# Designing an antibody Fv against an XRE family transcriptional regulator

The most distinctive residue of this site is a glutamate on an exposed helix. It is an acidic spot in a surface otherwise made largely of small residues: alanines, a glycine, a serine and a threonine. A binder has to satisfy that charge while fitting closely against neighbours that offer little to grip.

The target is an XRE family transcriptional regulator from Aurantimonadaceae, and the sequence used may be a single domain of it. Proteins of this family typically bind DNA through a helix-turn-helix fold. The binder is an antibody Fv, with one heavy and one light variable domain. All structures and binding effects described here are computed; none has been measured.

Target sequence: MTAADVRQILAAACRTAGSAKAWAAANGCSPSYVAEVLAGTRDPGPKILDGLGVEKVVGYRRVTCPE

Starting Fv, heavy then light: VH: EVQLVESGGGLVKPGGSLRLSCAASGFTFSDVWMNWVRQAPGKGLEWVGRIQTKAEGAPTDYAAPVKGRFTISRDDSKNTLYLQMNSLKSEDTAVYYCTTGPYLGRDGEYESYWGQGTLVTVSS VL: QSVLTQPPSVSGAPGQRVTISCTGSSSNIGGGLYVYWYQQLPGTAPKLIIYGDNKRPSGVPDRFSASKSGPSASLAITGLQAEDEADYYCQSLDENLGWTPVFGTGTKVTVL

Numbering is sequential along each chain, not an antibody scheme. The glutamate is target Glu36. In the starting model, heavy Tyr110 and light Tyr36 both hydrogen-bond to it, and light Tyr34 lies against it. Heavy Trp33 covers target Arg7, Ala39 and Gly40, while heavy Glu56 forms a salt bridge with Arg7. On the light chain, Leu33, Leu93 and Trp99 all pack around target Ala35. Each trial below is compared with the baseline, meaning the best design so far.

## 1. Heavy Tyr103 to Asp

As for heavy Tyr103 to Asp, the binder is predicted to end up binding worse. The baseline stays as it was. Tyr103 sits in CDR-H3, where its ring only grazes target Thr41. With Asp there, the model finds no dependable placement, so there are no new contacts to read. A likely reason is that a long aromatic side chain gives way to a short, charged one that has no positive partner recorded here.

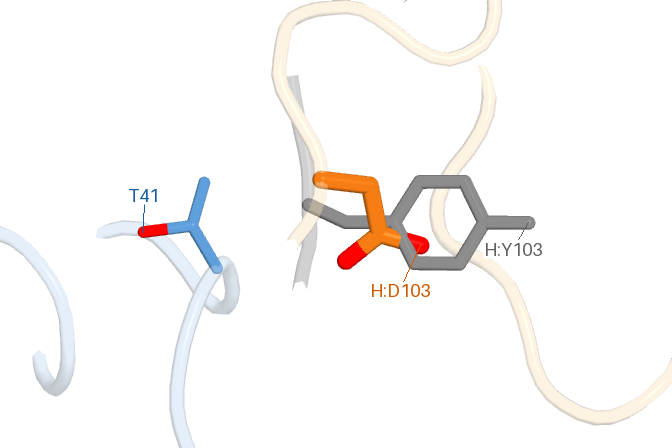
Heavy Tyr103 to Asp beside target Thr41, with the old side chain in gray, the new one in orange and the target in blue. These views use one predicted model apiece and draw its polar contacts as dashes; the text goes by what most predictions agree on, which may be fewer bonds.

## 2. Heavy Trp33 to Gly

The heavy Trp33 to Gly variant of the binder loses affinity, according to the prediction, and the baseline is kept. Trp33, in CDR-H1, lies across target Arg7, Ala39 and Gly40, joining one helix to the end of another. Glycine has no side chain to cover any of them, and the complex is no longer modelled with confidence. The loss probably reflects the missing aromatic surface.

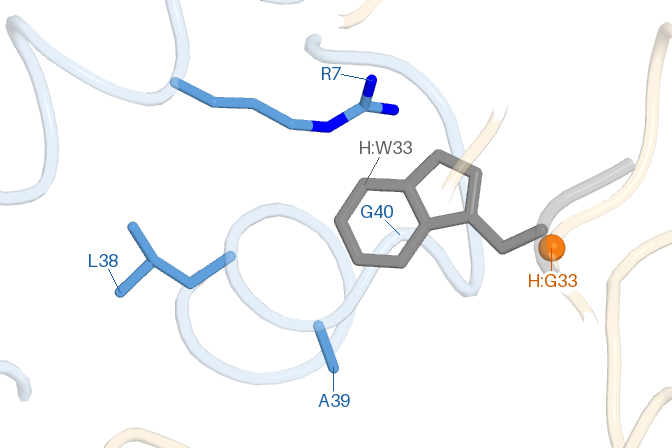
Heavy Trp33 to Gly, shown with target Arg7, Leu38, Ala39 and Gly40.

## 3. Light Trp99 to Tyr

Computed for light Trp99 to Tyr: essentially unaltered binding to the target. The baseline does not change. Trp99, in CDR-L3, packs against target Ala11, Cys14, Ala35 and Leu38. Tyr99 keeps Ala35 and Leu38, gives up Ala11 and Cys14, and picks up Ala20, both by packing and through a hydrogen bond to its backbone. Light Glu95 loses its own contacts with Ala20, while heavy Tyr103 now packs on Thr41. The likely reading is an even trade: tyrosine is smaller than tryptophan but still aromatic, and its hydroxyl adds a polar contact.

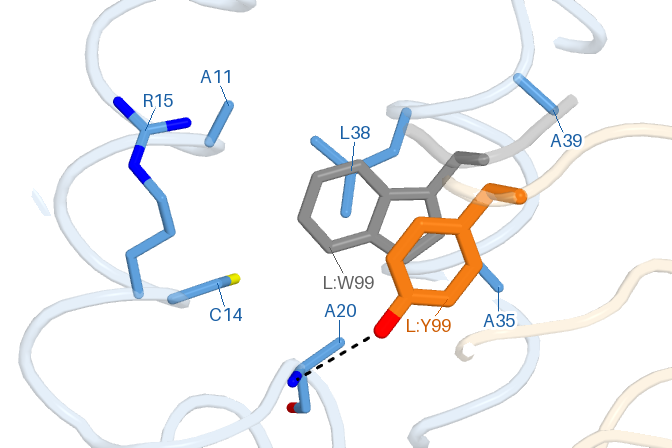
Light Trp99 to Tyr, shown among target Ala11, Cys14, Arg15, Ala20, Ala35, Leu38 and Ala39.

## 4. Heavy Arg50 to Gly

Provided heavy Arg50 to Gly is present, the binder's hold on the target is predicted to loosen. The substitution is not carried forward. Arg50 belongs to CDR-H2 and touches target Leu38 and Ala39 only lightly. Once it is glycine, the predicted complex becomes too uncertain to interpret. Such slim contacts do not account for the loss by themselves. Glycine also makes a backbone more flexible, which may matter here, but the model does not show it.

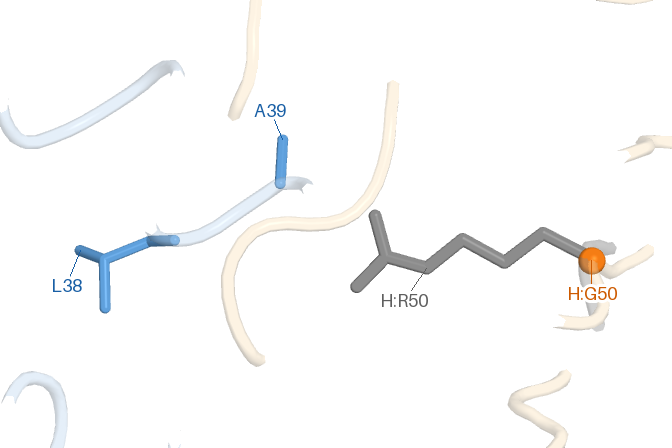
Heavy Arg50 to Gly, shown with target Leu38 and Ala39.

## 5. Light Tyr34 to His

With light Tyr34 to His in place, predicted binding falls, and the baseline stands. Tyr34 is in CDR-L1, where it packs on target Ser32 and Glu36. Histidine is also a ring, smaller and more polar, and could in principle sit beside an acid. Here, though, no trustworthy arrangement emerges for it. The contacts therefore leave the result unexplained.

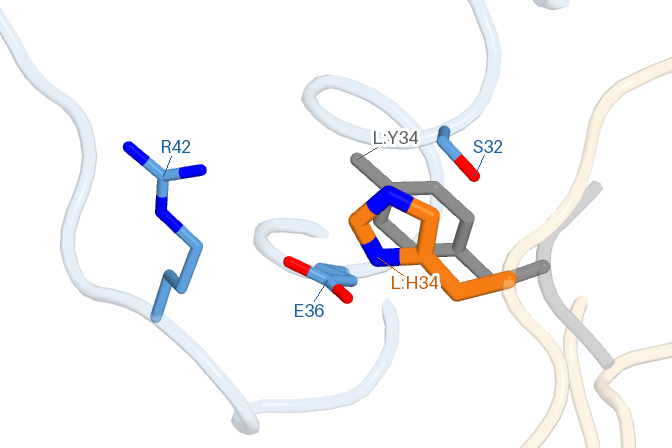
Light Tyr34 to His, shown with target Ser32, Glu36 and Arg42.

## 6. Heavy Glu56 to Asp

As for heavy Glu56 to Asp, the binder is predicted to end up binding better, and Asp56 joins the baseline. In CDR-H2, Glu56 packs on target Ala4 and forms a salt bridge with target Arg7. The shorter Asp56 keeps the packing on Ala4, but the salt bridge is no longer seen. On contacts alone this looks like a loss, so they do not explain the gain. What can be said is that the negative charge remains in the neighbourhood of Arg7, where it is plausibly still welcome.

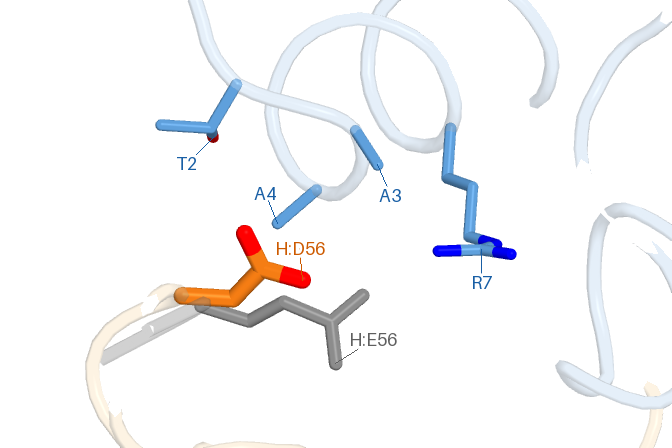
Heavy Glu56 to Asp, shown with target Thr2, Ala3, Ala4 and Arg7.

## 7. Heavy Asp56 to Tyr

The heavy Asp56 to Tyr variant of the binder loses a great deal of affinity in the prediction, so Asp56 is retained. In the baseline this residue packs on target Ala4, with Arg7 close by. Tyrosine removes the acid and puts a much larger ring in its place, and the model cannot settle on a pose. The likely cause is that change in charge and bulk together; this trial cannot separate the two.

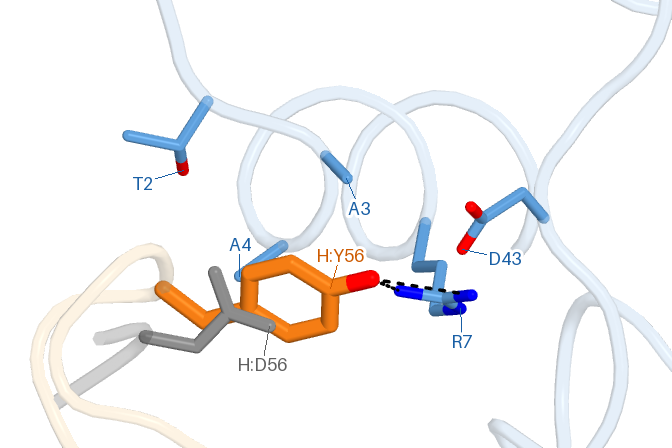
Heavy Asp56 to Tyr, shown with target Thr2, Ala3, Ala4, Arg7 and Asp43.

## 8. Light Tyr34 to Ser

Computed for light Tyr34 to Ser: much tighter binding to the target. Ser34 enters the baseline. The tyrosine packed on target Ser32 and Glu36. The serine still packs on Glu36 and now hydrogen-bonds to it as well. Nearby, the backbone of light Gly32 pairs with the backbone of target Ser32, and the backbone of heavy Pro102 gains a hydrogen bond to target Thr41. A reasonable inference is that a small hydroxyl suits the acid while letting the chains sit closer than a bulky ring would.

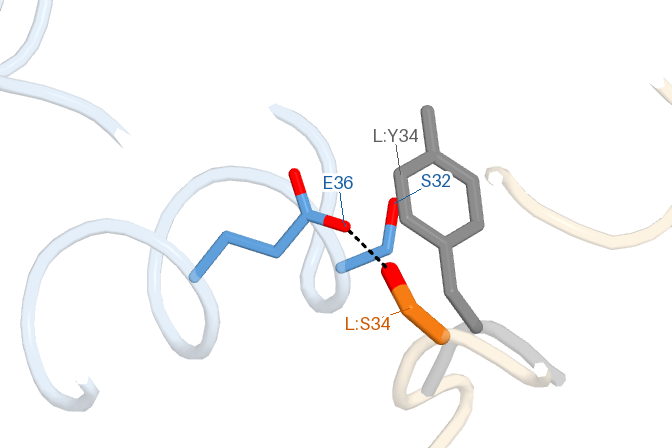
Light Tyr34 to Ser, shown with target Ser32 and Glu36.

## 9. Light Gly32 to Pro

Provided light Gly32 to Pro is present, the binder's hold on the target is predicted to loosen severely. Gly32 stays in the baseline. This CDR-L1 glycine works through its backbone, which hydrogen-bonds to the backbone of target Ser32. Proline leaves the model without a credible pose. Proline is rigid where glycine is flexible, so the loop probably can no longer take the shape this backbone contact needs.

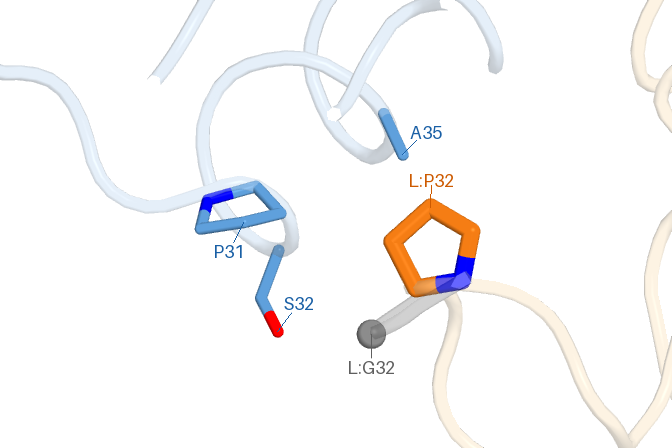
Light Gly32 to Pro, shown with target Pro31, Ser32 and Ala35.

## 10. Heavy Tyr103 to Lys

With heavy Tyr103 to Lys in place, predicted binding stays about level, and the baseline keeps its tyrosine. In this baseline Tyr103 packs on target Thr41. Lys103 does the same and adds a hydrogen bond to the backbone of target Gly40. The new bond brings no clear benefit, perhaps because it only makes up for the lost ring.

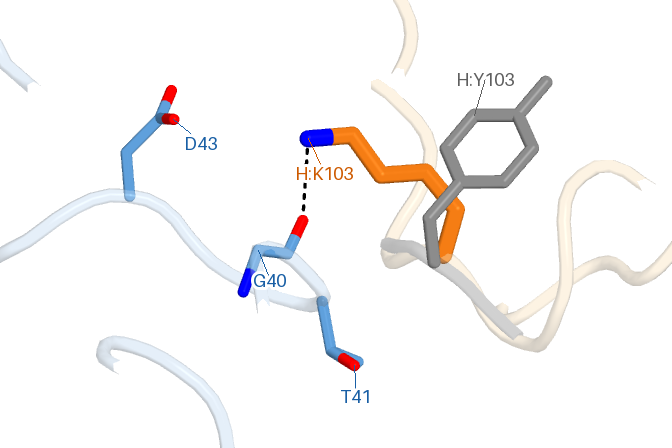
Heavy Tyr103 to Lys, shown with target Gly40, Thr41 and Asp43.

## 11. Light Leu33 to Met

As for light Leu33 to Met, the binder is predicted to end up binding about as well as before. The baseline is unchanged. Leu33, in CDR-L1, packs on target Pro31 and Ala35; Met33 keeps Ala35 but lets go of Pro31. Both side chains are greasy and of similar size, which probably explains the small effect.

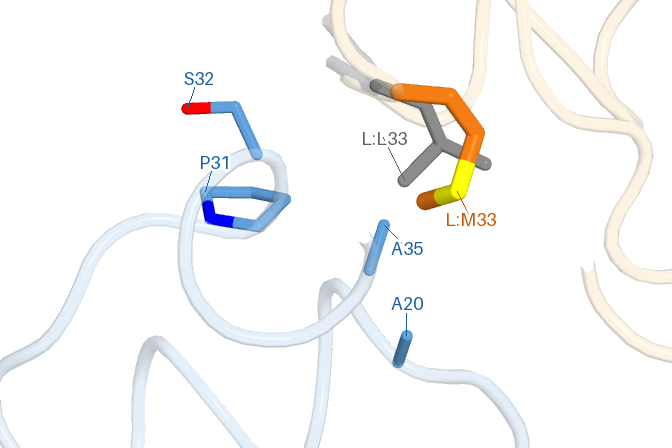
Light Leu33 to Met, shown with target Ala20, Pro31, Ser32 and Ala35.

## 12. Heavy Tyr103 to Phe

The heavy Tyr103 to Phe variant of the binder roughly keeps its predicted affinity, and again the baseline does not move. The substitution removes only the hydroxyl. Tyr103 packs on target Thr41, whereas Phe103 meets it more lightly. Since the tyrosine makes no recorded hydrogen bond to the target, its hydroxyl is probably of little consequence to binding.

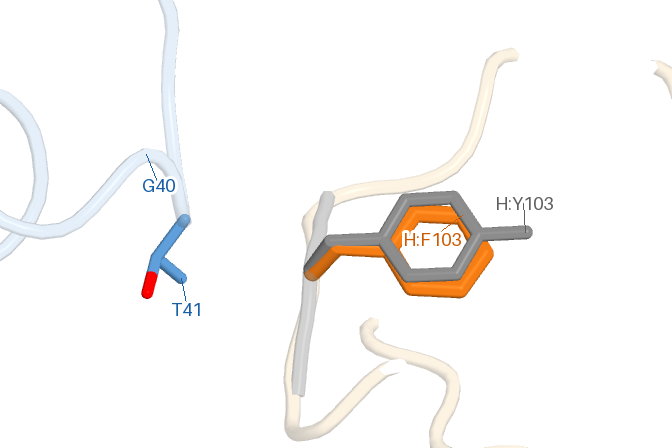
Heavy Tyr103 to Phe, shown with target Gly40 and Thr41.

## 13. Light Tyr36 to His

Computed for light Tyr36 to His: far weaker binding to the target. The baseline keeps Tyr36. This CDR-L1 tyrosine hydrogen-bonds to target Glu36, and His36 makes no lasting contact with the target at all. The shorter histidine probably fails to reach the acid, leaving one of its partners missing.

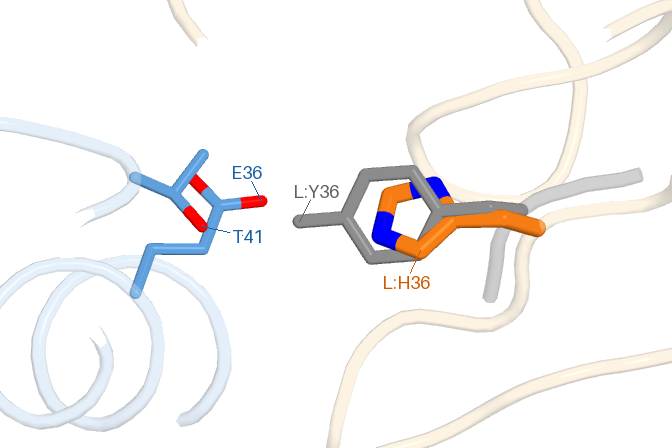
Light Tyr36 to His, shown with target Glu36 and Thr41.

## 14. Light Leu33 to Tyr

Provided light Leu33 to Tyr is present, the binder's hold on the target is predicted to tighten, and Tyr33 becomes part of the baseline. Leu33 covered target Pro31 and Ala35. Tyr33 keeps both, extends over Ala20 and Lys21, and hydrogen-bonds to the backbone of Lys21. Elsewhere, light Leu93 gains Glu36 and light Trp99 gains Ala39. In exchange, heavy Pro102 loses its hydrogen bond to Thr41, light Glu95 its packing on Ala20, and Trp99 its contact with Ala11. The larger aromatic surface, with a polar tip, is the likely source of the gain.

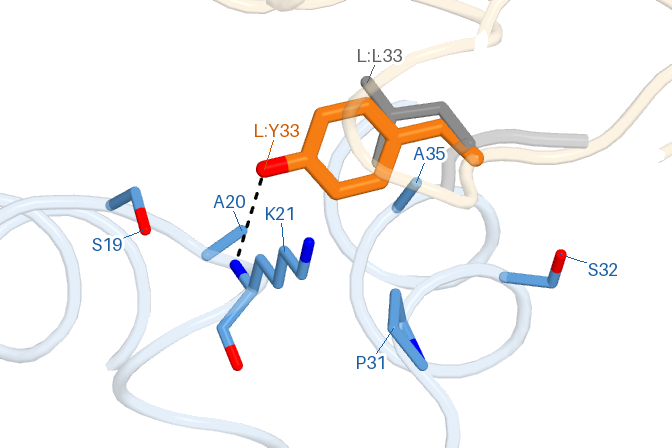
Light Leu33 to Tyr, shown with target Ser19, Ala20, Lys21, Pro31, Ser32 and Ala35.

## 15. Heavy Pro102 to Asp

With heavy Pro102 to Asp in place, predicted binding falls steeply, and the baseline keeps Pro102. This CDR-H3 proline only brushes target Thr41, and with Asp the model offers no reliable pose. So slight a contact cannot explain so large a loss. Proline's rigidity may help to shape the loop, but that remains a guess.

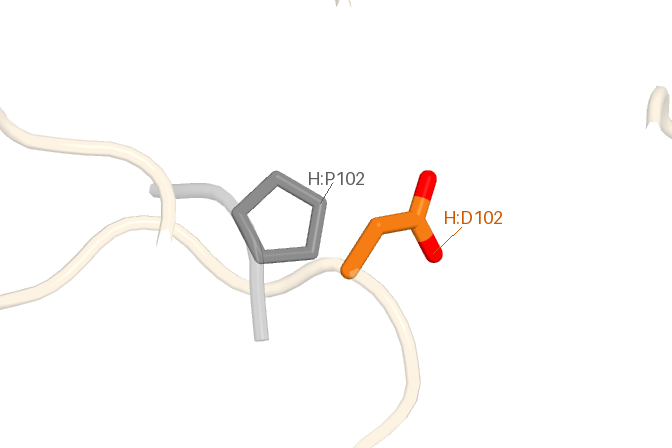
Heavy Pro102 to Asp, with no target residue close enough to be drawn.

## The best design overall

The best design is the baseline left by trial 14. It carries three substitutions: heavy Glu56 to Asp, light Tyr34 to Ser and light Leu33 to Tyr. It is predicted to bind far better than the starting Fv.

Final Fv, heavy then light: VH: EVQLVESGGGLVKPGGSLRLSCAASGFTFSDVWMNWVRQAPGKGLEWVGRIQTKADGAPTDYAAPVKGRFTISRDDSKNTLYLQMNSLKSEDTAVYYCTTGPYLGRDGEYESYWGQGTLVTVSS VL: QSVLTQPPSVSGAPGQRVTISCTGSSSNIGGGYSVYWYQQLPGTAPKLIIYGDNKRPSGVPDRFSASKSGPSASLAITGLQAEDEADYYCQSLDENLGWTPVFGTGTKVTVL

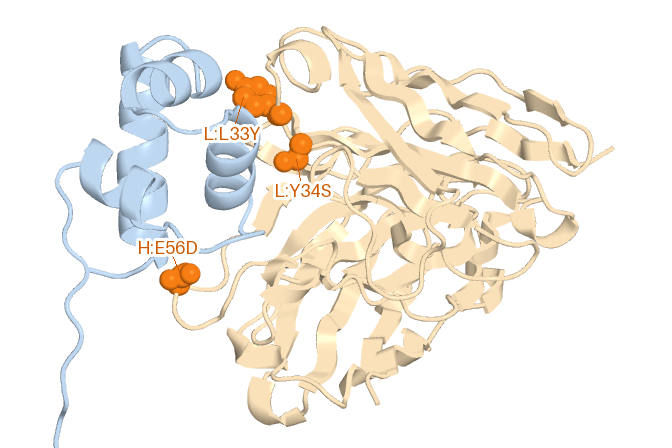
The whole final complex, with the target in pale blue, the binder in pale orange and the side chains that differ from the start as orange spheres.

## What this target wants from a binder

The predictions favor treating target Glu36 as the centre of the site and surrounding it with hydroxyls. Light Tyr36 and light Ser34 both hydrogen-bond to it in the final model, as does heavy Tyr110, which was never varied. Position 36 is best left as tyrosine, since histidine is predicted to cost a great deal. Position 34 favors the small serine over either ring tried there.

Next to it, light position 33 rewards reach. Leucine and methionine are predicted to be equivalent, and tyrosine better, as it spreads over target Ala20, Lys21, Pro31 and Ala35. Light Gly32 should keep its flexible backbone against target Ser32, and proline is to be avoided.

On the heavy chain, the predictions favor a broad aromatic at position 33, over target Arg7, Ala39 and Gly40, though only glycine was tried against it. Position 56, near Arg7 and Ala4, favors a short acid; glutamate is predicted to be somewhat poorer and tyrosine much poorer. Why aspartate beats glutamate remains open.

Some positions are tolerant. Heavy 103, by target Thr41, accepts tyrosine, phenylalanine or lysine but not aspartate, so length seems to matter there more than a particular chemistry. Light 99 accepts tryptophan or tyrosine, which suggests that an aromatic is enough against Ala35 and Leu38.

Finally, a light contact does not mean a residue is free to change. Heavy Arg50 and Pro102 scarcely meet the target, yet replacing them with glycine and aspartate, respectively, is predicted to hurt, for reasons the contacts do not reveal.